The target is a bacterial transcriptional regulator of the PadR family, and the binder is a nanobody.

Target sequence: MGDAPLSTPVFQILLSLADADLHGYAIIQDVAARTDGDVRLTASTLYAAVKRLLDADWIEELAPRERPPDDDARRRYYRLTPSGRRAVRTEARRLERLTAMARAKRVLPPLRPGDT

Starting binder: QVQLVESGGGSVQAGGSLRLSCAASGRDSSDYHMAWFRQAPGKERENVAVILPSGAVTYYAESVKGRFTISRDNAKNTVYLQMNSLKPEDTAVYYCAAIPPGQGRYGGRWEPEYWGQGTQVTVSS

Folding the sequences together gives this model.
């Protein structure tokens, strides 16, 4: 999982968890909103990815005492591990390089100075 | 630098409603988690509600769940708190707050970087 490009579901899940510790349905909602509906994870796609991410130690499940106080007792919450944060960073840098190539080839316009 | 200005506070009878607004300005303000906190006389400031940058994910303190709704309009850089079924216990100064990206650990530790000046809400019996 480490060196290959991340699938769209995996990248988006990790990106949502970079913002906050979330339960599965919240991840689905956040991904759909951030992508303006272009990425709508089904429950089965989400939990298949979550299983792989847990097995890879890129995310971990929060203990019950770490969960938010208004928590539904059945909700399982996840957070990025240091390994998961590195994985999403590596993919983000790969995508950054790809967009730089697109700009060099005039597929995208050049960045304006001060756009940060 | 993010600047936050609250409005919409006031006095209301128990059972009434108020809507607070928070105008955010500053670079990348739409990338922040936005939150409402409140501080009642003699009590510590407490988180009331949080909304993630996408606007799709929210968290509420148990004491306000079902009665308060946080929302945001990123085009206007404005965050709202709709407060319904108000109780005298909701009397407090309400503060808008901005929490940096990557600081959204939900385990009860929201650490704002920027705060508004606060707006008084008074709920009488």
């Amino acid at each position: 999982m480490g060196d290959a490009p991340l699938s769209t579901p995996v990248f988006q899940i990790l990106l949502s968890l970079a913002d906050a510790d979330l339960h599965g349905y919240a991840i689905i909602q956040d991904v759909a909103a951030r992508t303006d509906g272009d990425v709508r994870l089904t429950a089965s796609t989400l939990y298949a990815a979550v299983k792989r991410l847990l097995d890879a130690d890129w995310i971990e499940e929060l203990a019950p005492r770490e969960r938010p106080p208004d928590d539904d007792a059945r909700r399982r919450y996840y957070r990025l591990t240091p390994s998961g944060r590195r994985a999403v960073r590596t993919e983000a840098r790969r995508l950054e390089r790809l967009t730089a190539m697109a700009r060099a080839k005039r597929v995208l316009p050049p960045l304006r100075p001060g756009d940060t | 630098q993010v600047q936050l200005v609250e409005s919409g506070g006031g006095s209301v009878q128990a059972g009434g409603s108020l809507r607070l607004s928070c105008a955010a300005s500053g670079r990348d303000s739409s990338d922040y988690h936005m939150a409402w906190f409140r501080q009642a006389p003699g009590k510590e400031r407490e988180n009331v509600a949080v909304i993630l940058p996408s606007g799709a994910v929210t968290y509420y303190a148990e004491s306000v769940k079902g009665r308060f709704t946080i929302s945001r309009d990123n085009a206007k850089n404005t965050v709202y708190l709709q407060m319904n079924s108000l109780k005298p216990e909701d009397t407090a100064v309400y503060y808008c707050a901005a929490i940096p990206p990557g600081q959204g650990r939900y385990g009860g530790r929201w650490e704002p970087e920027y705060w508004g000046q606060g707006t008084q809400v008074t709920v009488s019996s």

The site includes target residues L17 to L22, a helical face from A26 to R34, the loop from P68 to D71, and Y77, R79 and R85. Numbering is sequential along each chain rather than by antibody convention, and mutations are always in the binder. All structures and binding outcomes here are computed, and none has been tested experimentally.

## Round 1: P53D and A56G

Problem: In CDR2, P53 grazes target D19 and A56 rests on target Q29. Is a colleague right to expect poorer binding from P53D with A56G?

Solution: Yes, predicted binding is weaker. The aspartate sits near target D19 and D30, suggesting charge repulsion, though the glycine's looser contact with Q29 may also matter.

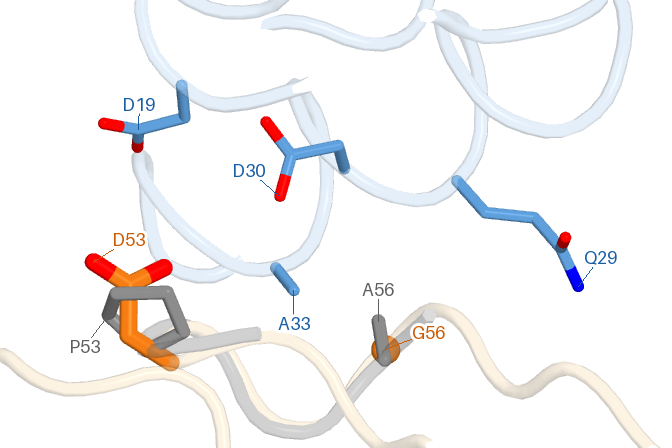
P53D and A56G, with old side chains gray, new ones orange, and target D19, Q29, D30 and A33 blue. Here and below, any dashes link polar atoms that lie close in one sampled model; a bond that most other predictions lack is treated as absent in the text.

## Round 2: A56Q and R105N

Problem: Binder A56 touches target Q29, while R105 in CDR3 lies near the similarly charged target R79. Does A56Q with R105N enhance affinity over the start?

Solution: No, predicted affinity is greatly diminished. The variant cannot be placed reliably, so contacts cannot show which mutation is responsible.

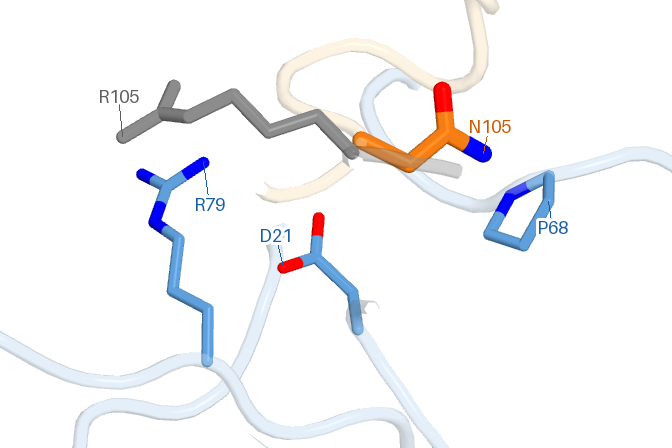
R105N with target D21, P68 and R79.

## Round 3: R27Q

Problem: R27 in CDR1 makes no lasting target contact. Would R27Q strengthen the grip?

Solution: No, modelled binding stays roughly where it was. Glutamine is equally unengaged, which probably explains why.

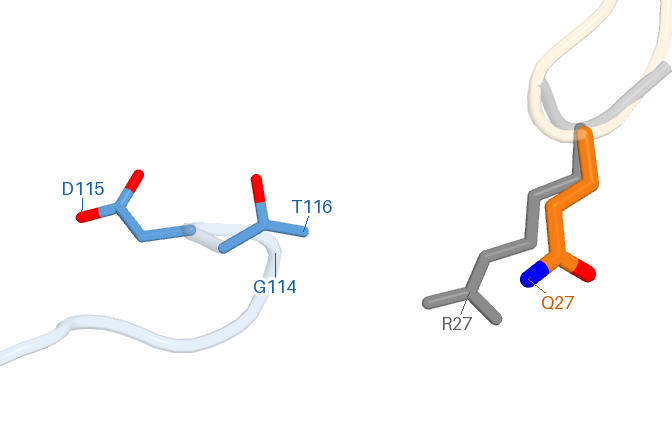
R27Q with target G114, D115 and T116.

## Round 4: S54N

Problem: S54 in CDR2 hydrogen-bonds to target D30. What verdict would you give S54N?

Solution: Unfavorable; predicted binding falls sharply, and no dependable pose emerges. Asparagine may be too bulky this close to the target helix.

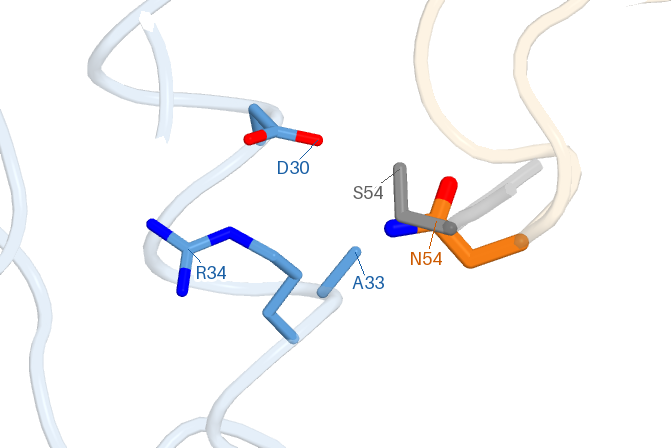
S54N with target D30, A33 and R34.

## Round 5: D28N, A56G and G104N

Problem: D28 in CDR1 has no stable target partner, A56 meets target Q29, and G104 in CDR3 skims target D19 to D21. Would D28N, A56G and G104N disrupt binding?

Solution: No, computed binding looks undisturbed. The new residues make faint contact at most, while binder S54 gains packing against target A33 and R34, perhaps compensating. The start remains the best design so far.

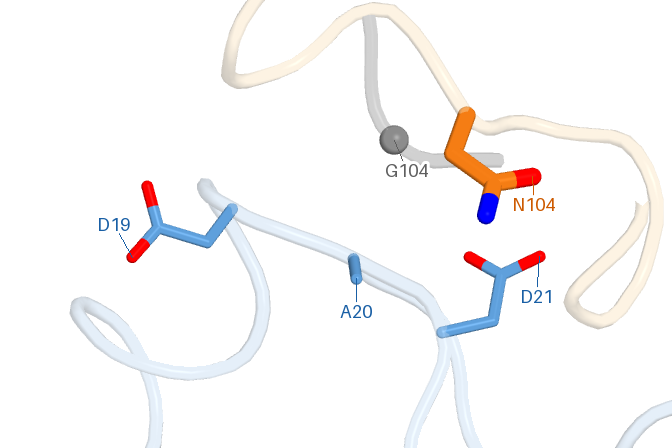
G104N with target D19, A20 and D21.

## Round 6: S54A and R105Q

Problem: Binder S54 hydrogen-bonds to target D30, and R105 neighbors target R79. A colleague expects S54A with R105Q to bind more poorly. Do you agree?

Solution: Predicted binding is actually stronger, and both mutations carry forward. The alanine nestles against target A33 and R34, and the glutamine forms a backbone-to-backbone hydrogen bond with target D21. Compact packing, relief of repulsion, or both could account for the gain.

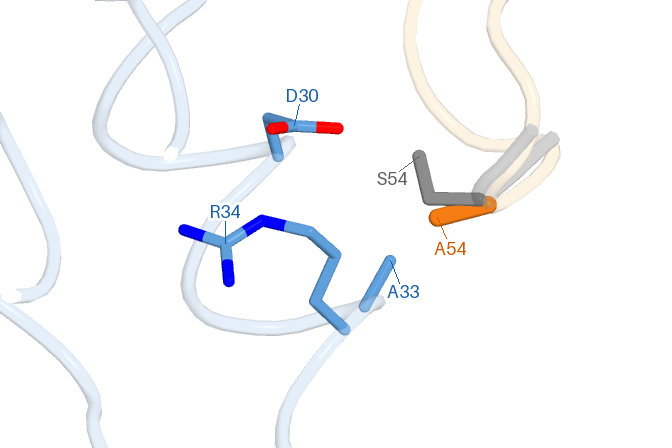
S54A with target D30, A33 and R34.

## Round 7: Q105V and G107V

Problem: Binder Q105 bonds to the backbone of target D21, and G107 brushes target P68 and P69. Does Q105V with G107V enhance affinity over the best design so far?

Solution: No, predicted affinity is comparable. The backbone bond disappears, possibly offset by binder V107 packing against target P68 and binder Q103 against target R85.

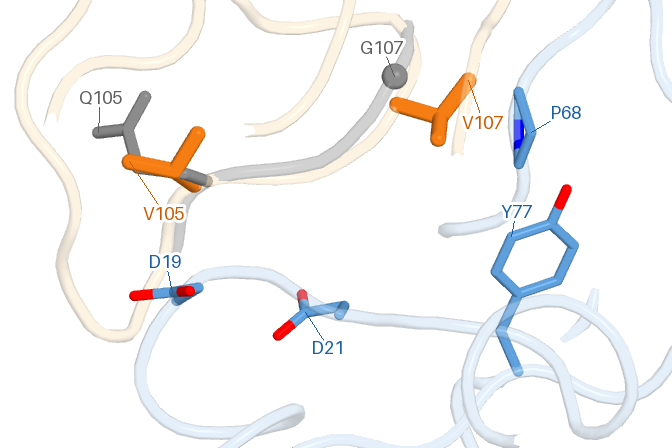
Q105V and G107V with target D19, D21, P68 and Y77.

## Round 8: G107Y

Problem: Binder G107 only skims target P68 and P69. Would G107Y tighten the grip?

Solution: No, modelled binding hardly moves. Tyrosine lies against target P68, a common pairing of aromatic ring and proline that apparently adds little here.

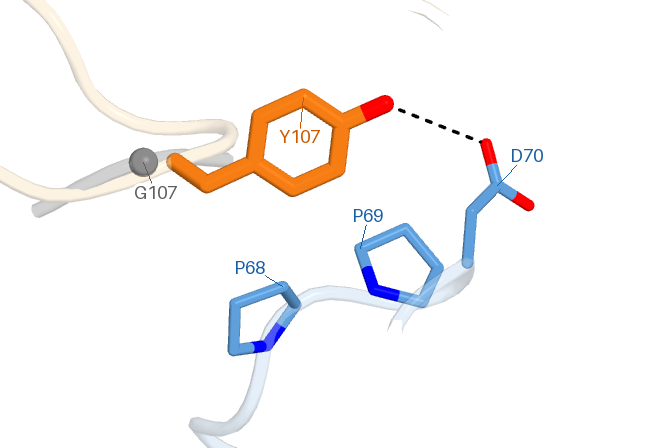
G107Y with target P68, P69 and D70.

## Round 9: W110V

Problem: W110 in CDR3 lightly touches target A20. How would you judge W110V?

Solution: Neutral; predicted binding is flat. Valine loses that touch, while binder H33 gains a hydrogen bond to target D19. The large ring seems dispensable in this design.

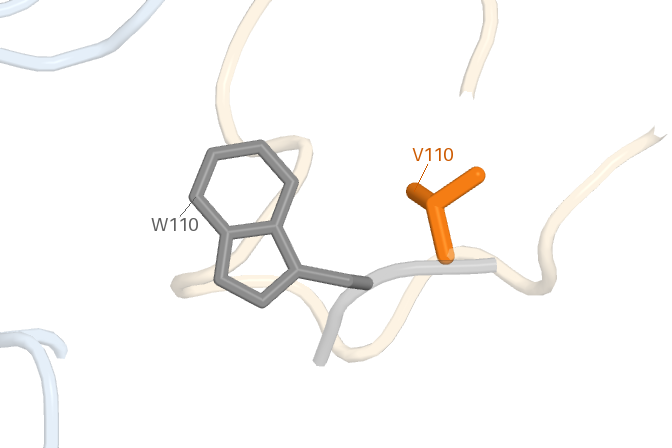
W110V, with the old binder laid onto the new pose and no target residue near enough to draw.

## Round 10: Y59F

Problem: Y59 in CDR2 now makes glancing contact with target D21, L22, A26 and Y77. Would Y59F disrupt binding?

Solution: No, it enhances predicted binding and joins S54A and R105Q. Phenylalanine settles against target L22, suggesting that the ring suits this hydrophobic patch better without its hydroxyl.

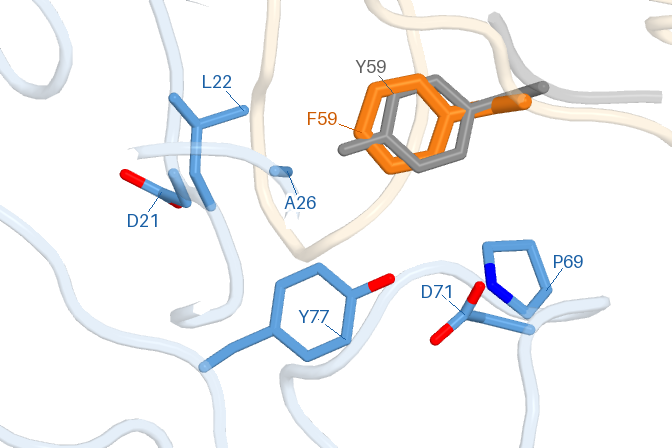
Y59F with target D21, L22, A26 and Y77.

## Round 11: L52A and A56R

Problem: In CDR2, L52 leans on target L22 and A56 on target Q29. Is a colleague right that L52A with A56R should bind more poorly?

Solution: Yes, predicted binding is far weaker, with no trustworthy pose. Lost hydrophobic packing and crowding by arginine are both plausible causes.

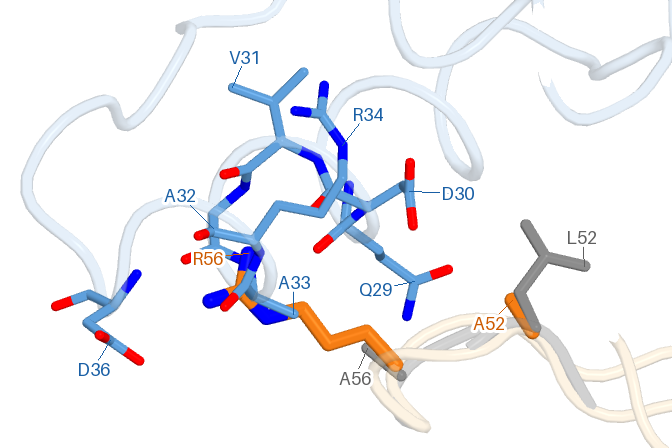
L52A and A56R laid onto the earlier design's pose, with target Q29, D30, A33 and R34.

## Round 12: A56L and G102F

Problem: Binder A56 contacts target Q29, and G102 in CDR3 grazes target A18 and D19. Does A56L with G102F enhance affinity?

Solution: No, computed affinity is greatly diminished, and the binder's placement is uncertain. Either larger side chain may lack room.

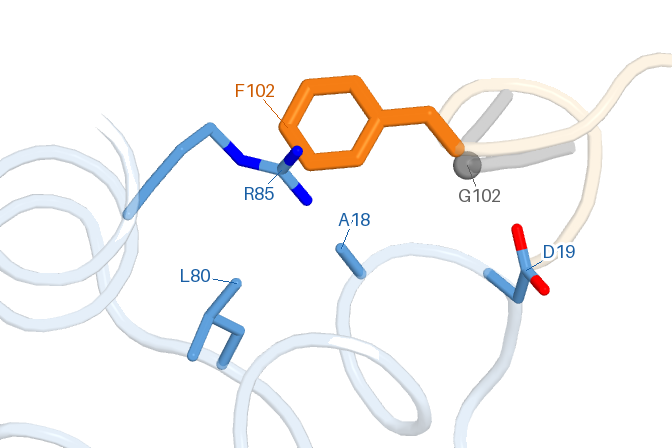
G102F laid onto the earlier design's pose, with target A18, D19, L80 and R85.

## Round 13: F59L and G102D

Problem: Binder F59 sits against target L22, and G102 skims target A18 and D19. Would F59L with G102D strengthen the grip?

Solution: No, the modelled grip weakens greatly. Leucine loses the contact with target L22, and aspartate only brushes target A18, although binder Q105 gains a hydrogen bond to the backbone of target L17. Losing the ring could hurt, as could adding negative charge near an acidic stretch.

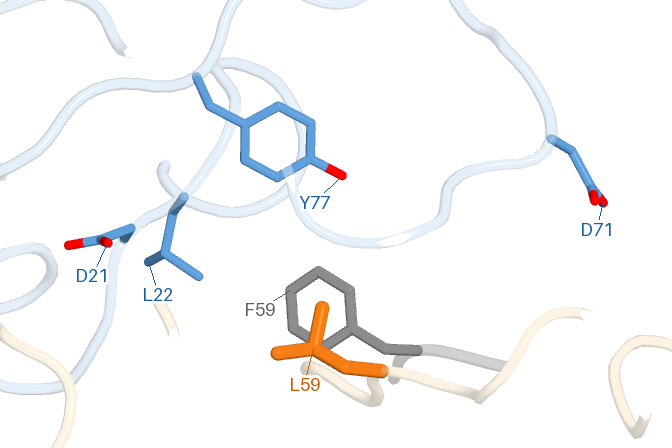
F59L with target D21, L22, D71 and Y77.

## Round 14: Y106R

Problem: Y106 in CDR3 has no consistent target contact. What is your verdict on Y106R?

Solution: Neutral; predicted binding is about the same, probably because arginine finds no partner either.

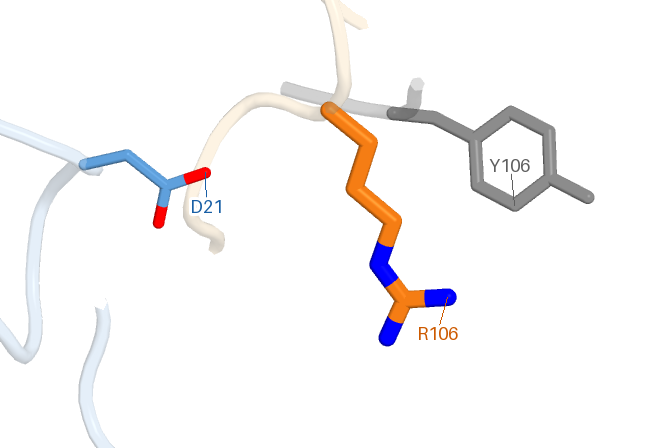
Y106R with target D21.

## Round 15: P101R, Q105H and G108L

Problem: In the current CDR3, P101 grazes target D19, Q105 grazes target A20, D21 and P68, and G108 grazes target P69. Would P101R, Q105H and G108L disrupt binding?

Solution: Yes, predicted binding declines. Histidine loses contact, yet arginine forms a salt bridge with target D19, and leucine meets target D21, P68 and Y77. These contacts do not readily explain the decline; replacing proline and glycine might disturb the loop's shape.

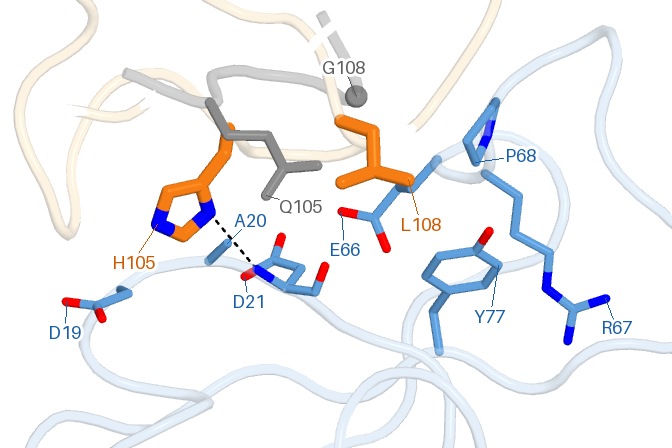
Q105H and G108L with target D19, D21, P68 and Y77.

## Round 16: H33L, Y106R and G107Y

Problem: H33 in CDR1 rests on target D19 and hydrogen-bonds to its backbone, while binder Y106 and G107 currently lack stable contacts. A colleague expects poorer binding from H33L, Y106R and G107Y. Is that so?

Solution: No, predicted binding is far stronger, and all three carry forward. Leucine keeps the packing against target D19, tyrosine covers target P68 and P69, and arginine lies along target R79 despite their like charges. Hydrogen bonds involving backbone also appear from binder K65, G102 and Q103 to target P69, R85 and A18, respectively.

Y106R and G107Y were each neutral in earlier rounds, and H33L was never tried alone. The gain may come from H33L or from the combination reseating CDR3.

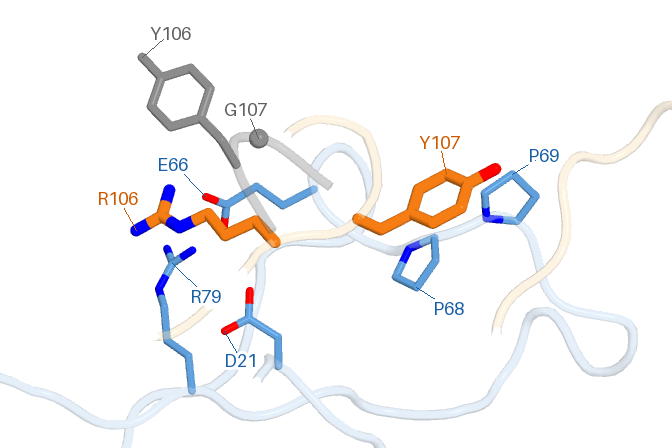
Y106R and G107Y with target D21, P68, P69 and R79.

## Round 17: P101Y

Problem: Binder P101 lightly touches target D19. Does P101Y enhance affinity over the best design so far?

Solution: No, predicted affinity is diminished. Tyrosine makes the same faint contact, so the loss may reflect proline's role in shaping CDR3.

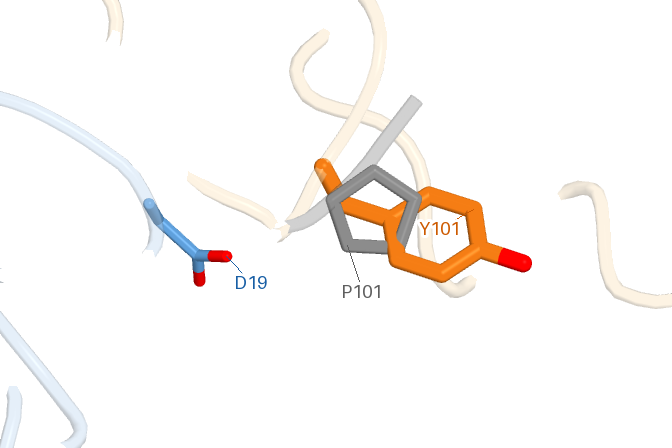
P101Y with target D19.

## What the target wants

The best design overall comes from round 16 and carries H33L, S54A, Y59F, R105Q, Y106R and G107Y. Its interface is confidently modelled, and it is predicted to bind far better than the start.

Final binder: QVQLVESGGGSVQAGGSLRLSCAASGRDSSDYLMAWFRQAPGKERENVAVILPAGAVTFYAESVKGRFTISRDNAKNTVYLQMNSLKPEDTAVYYCAAIPPGQGQRYGRWEPEYWGQGTQVTVSS

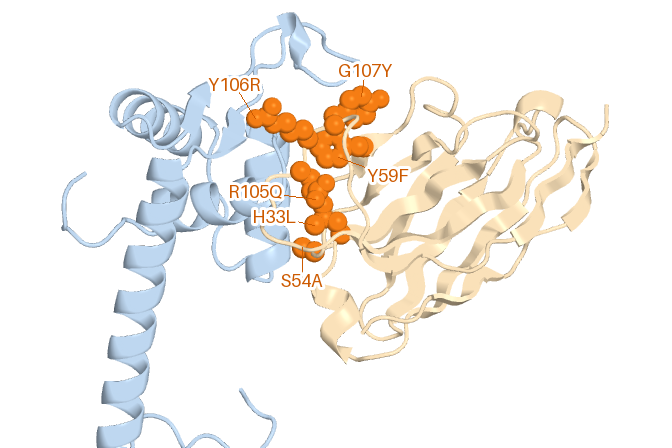
The final complex, with the target pale blue, the binder pale orange, and side chains that differ from the start as orange spheres.

The predictions favor a compact, hydrophobic CDR2. Binder L52 and F59 meet target L22, with phenylalanine preferred over tyrosine, while binder A54, A56 and V57 fit against the target helix. Small residues look safest at 54 and 56: every variant enlarging either fared far worse, though position 56 never changed alone.

In CDR3, they favor proline at 101, followed by G102 to Q105 offering backbone hydrogen bonds to target A18, D19, D21 and R85. Binder L33, R106 and Y107 are favored as a set, contacting target D19, R79 and the P68–P69 pair, respectively. Framework E62 and K65 also reach target P69.

The predictions caution against acidic residues at binder 53 or 102, bulk at 102, and smaller side chains at 52 or 59, although each warning comes from combined mutations. They appear to reward close packing and backbone pairing more than simply adding side-chain contacts.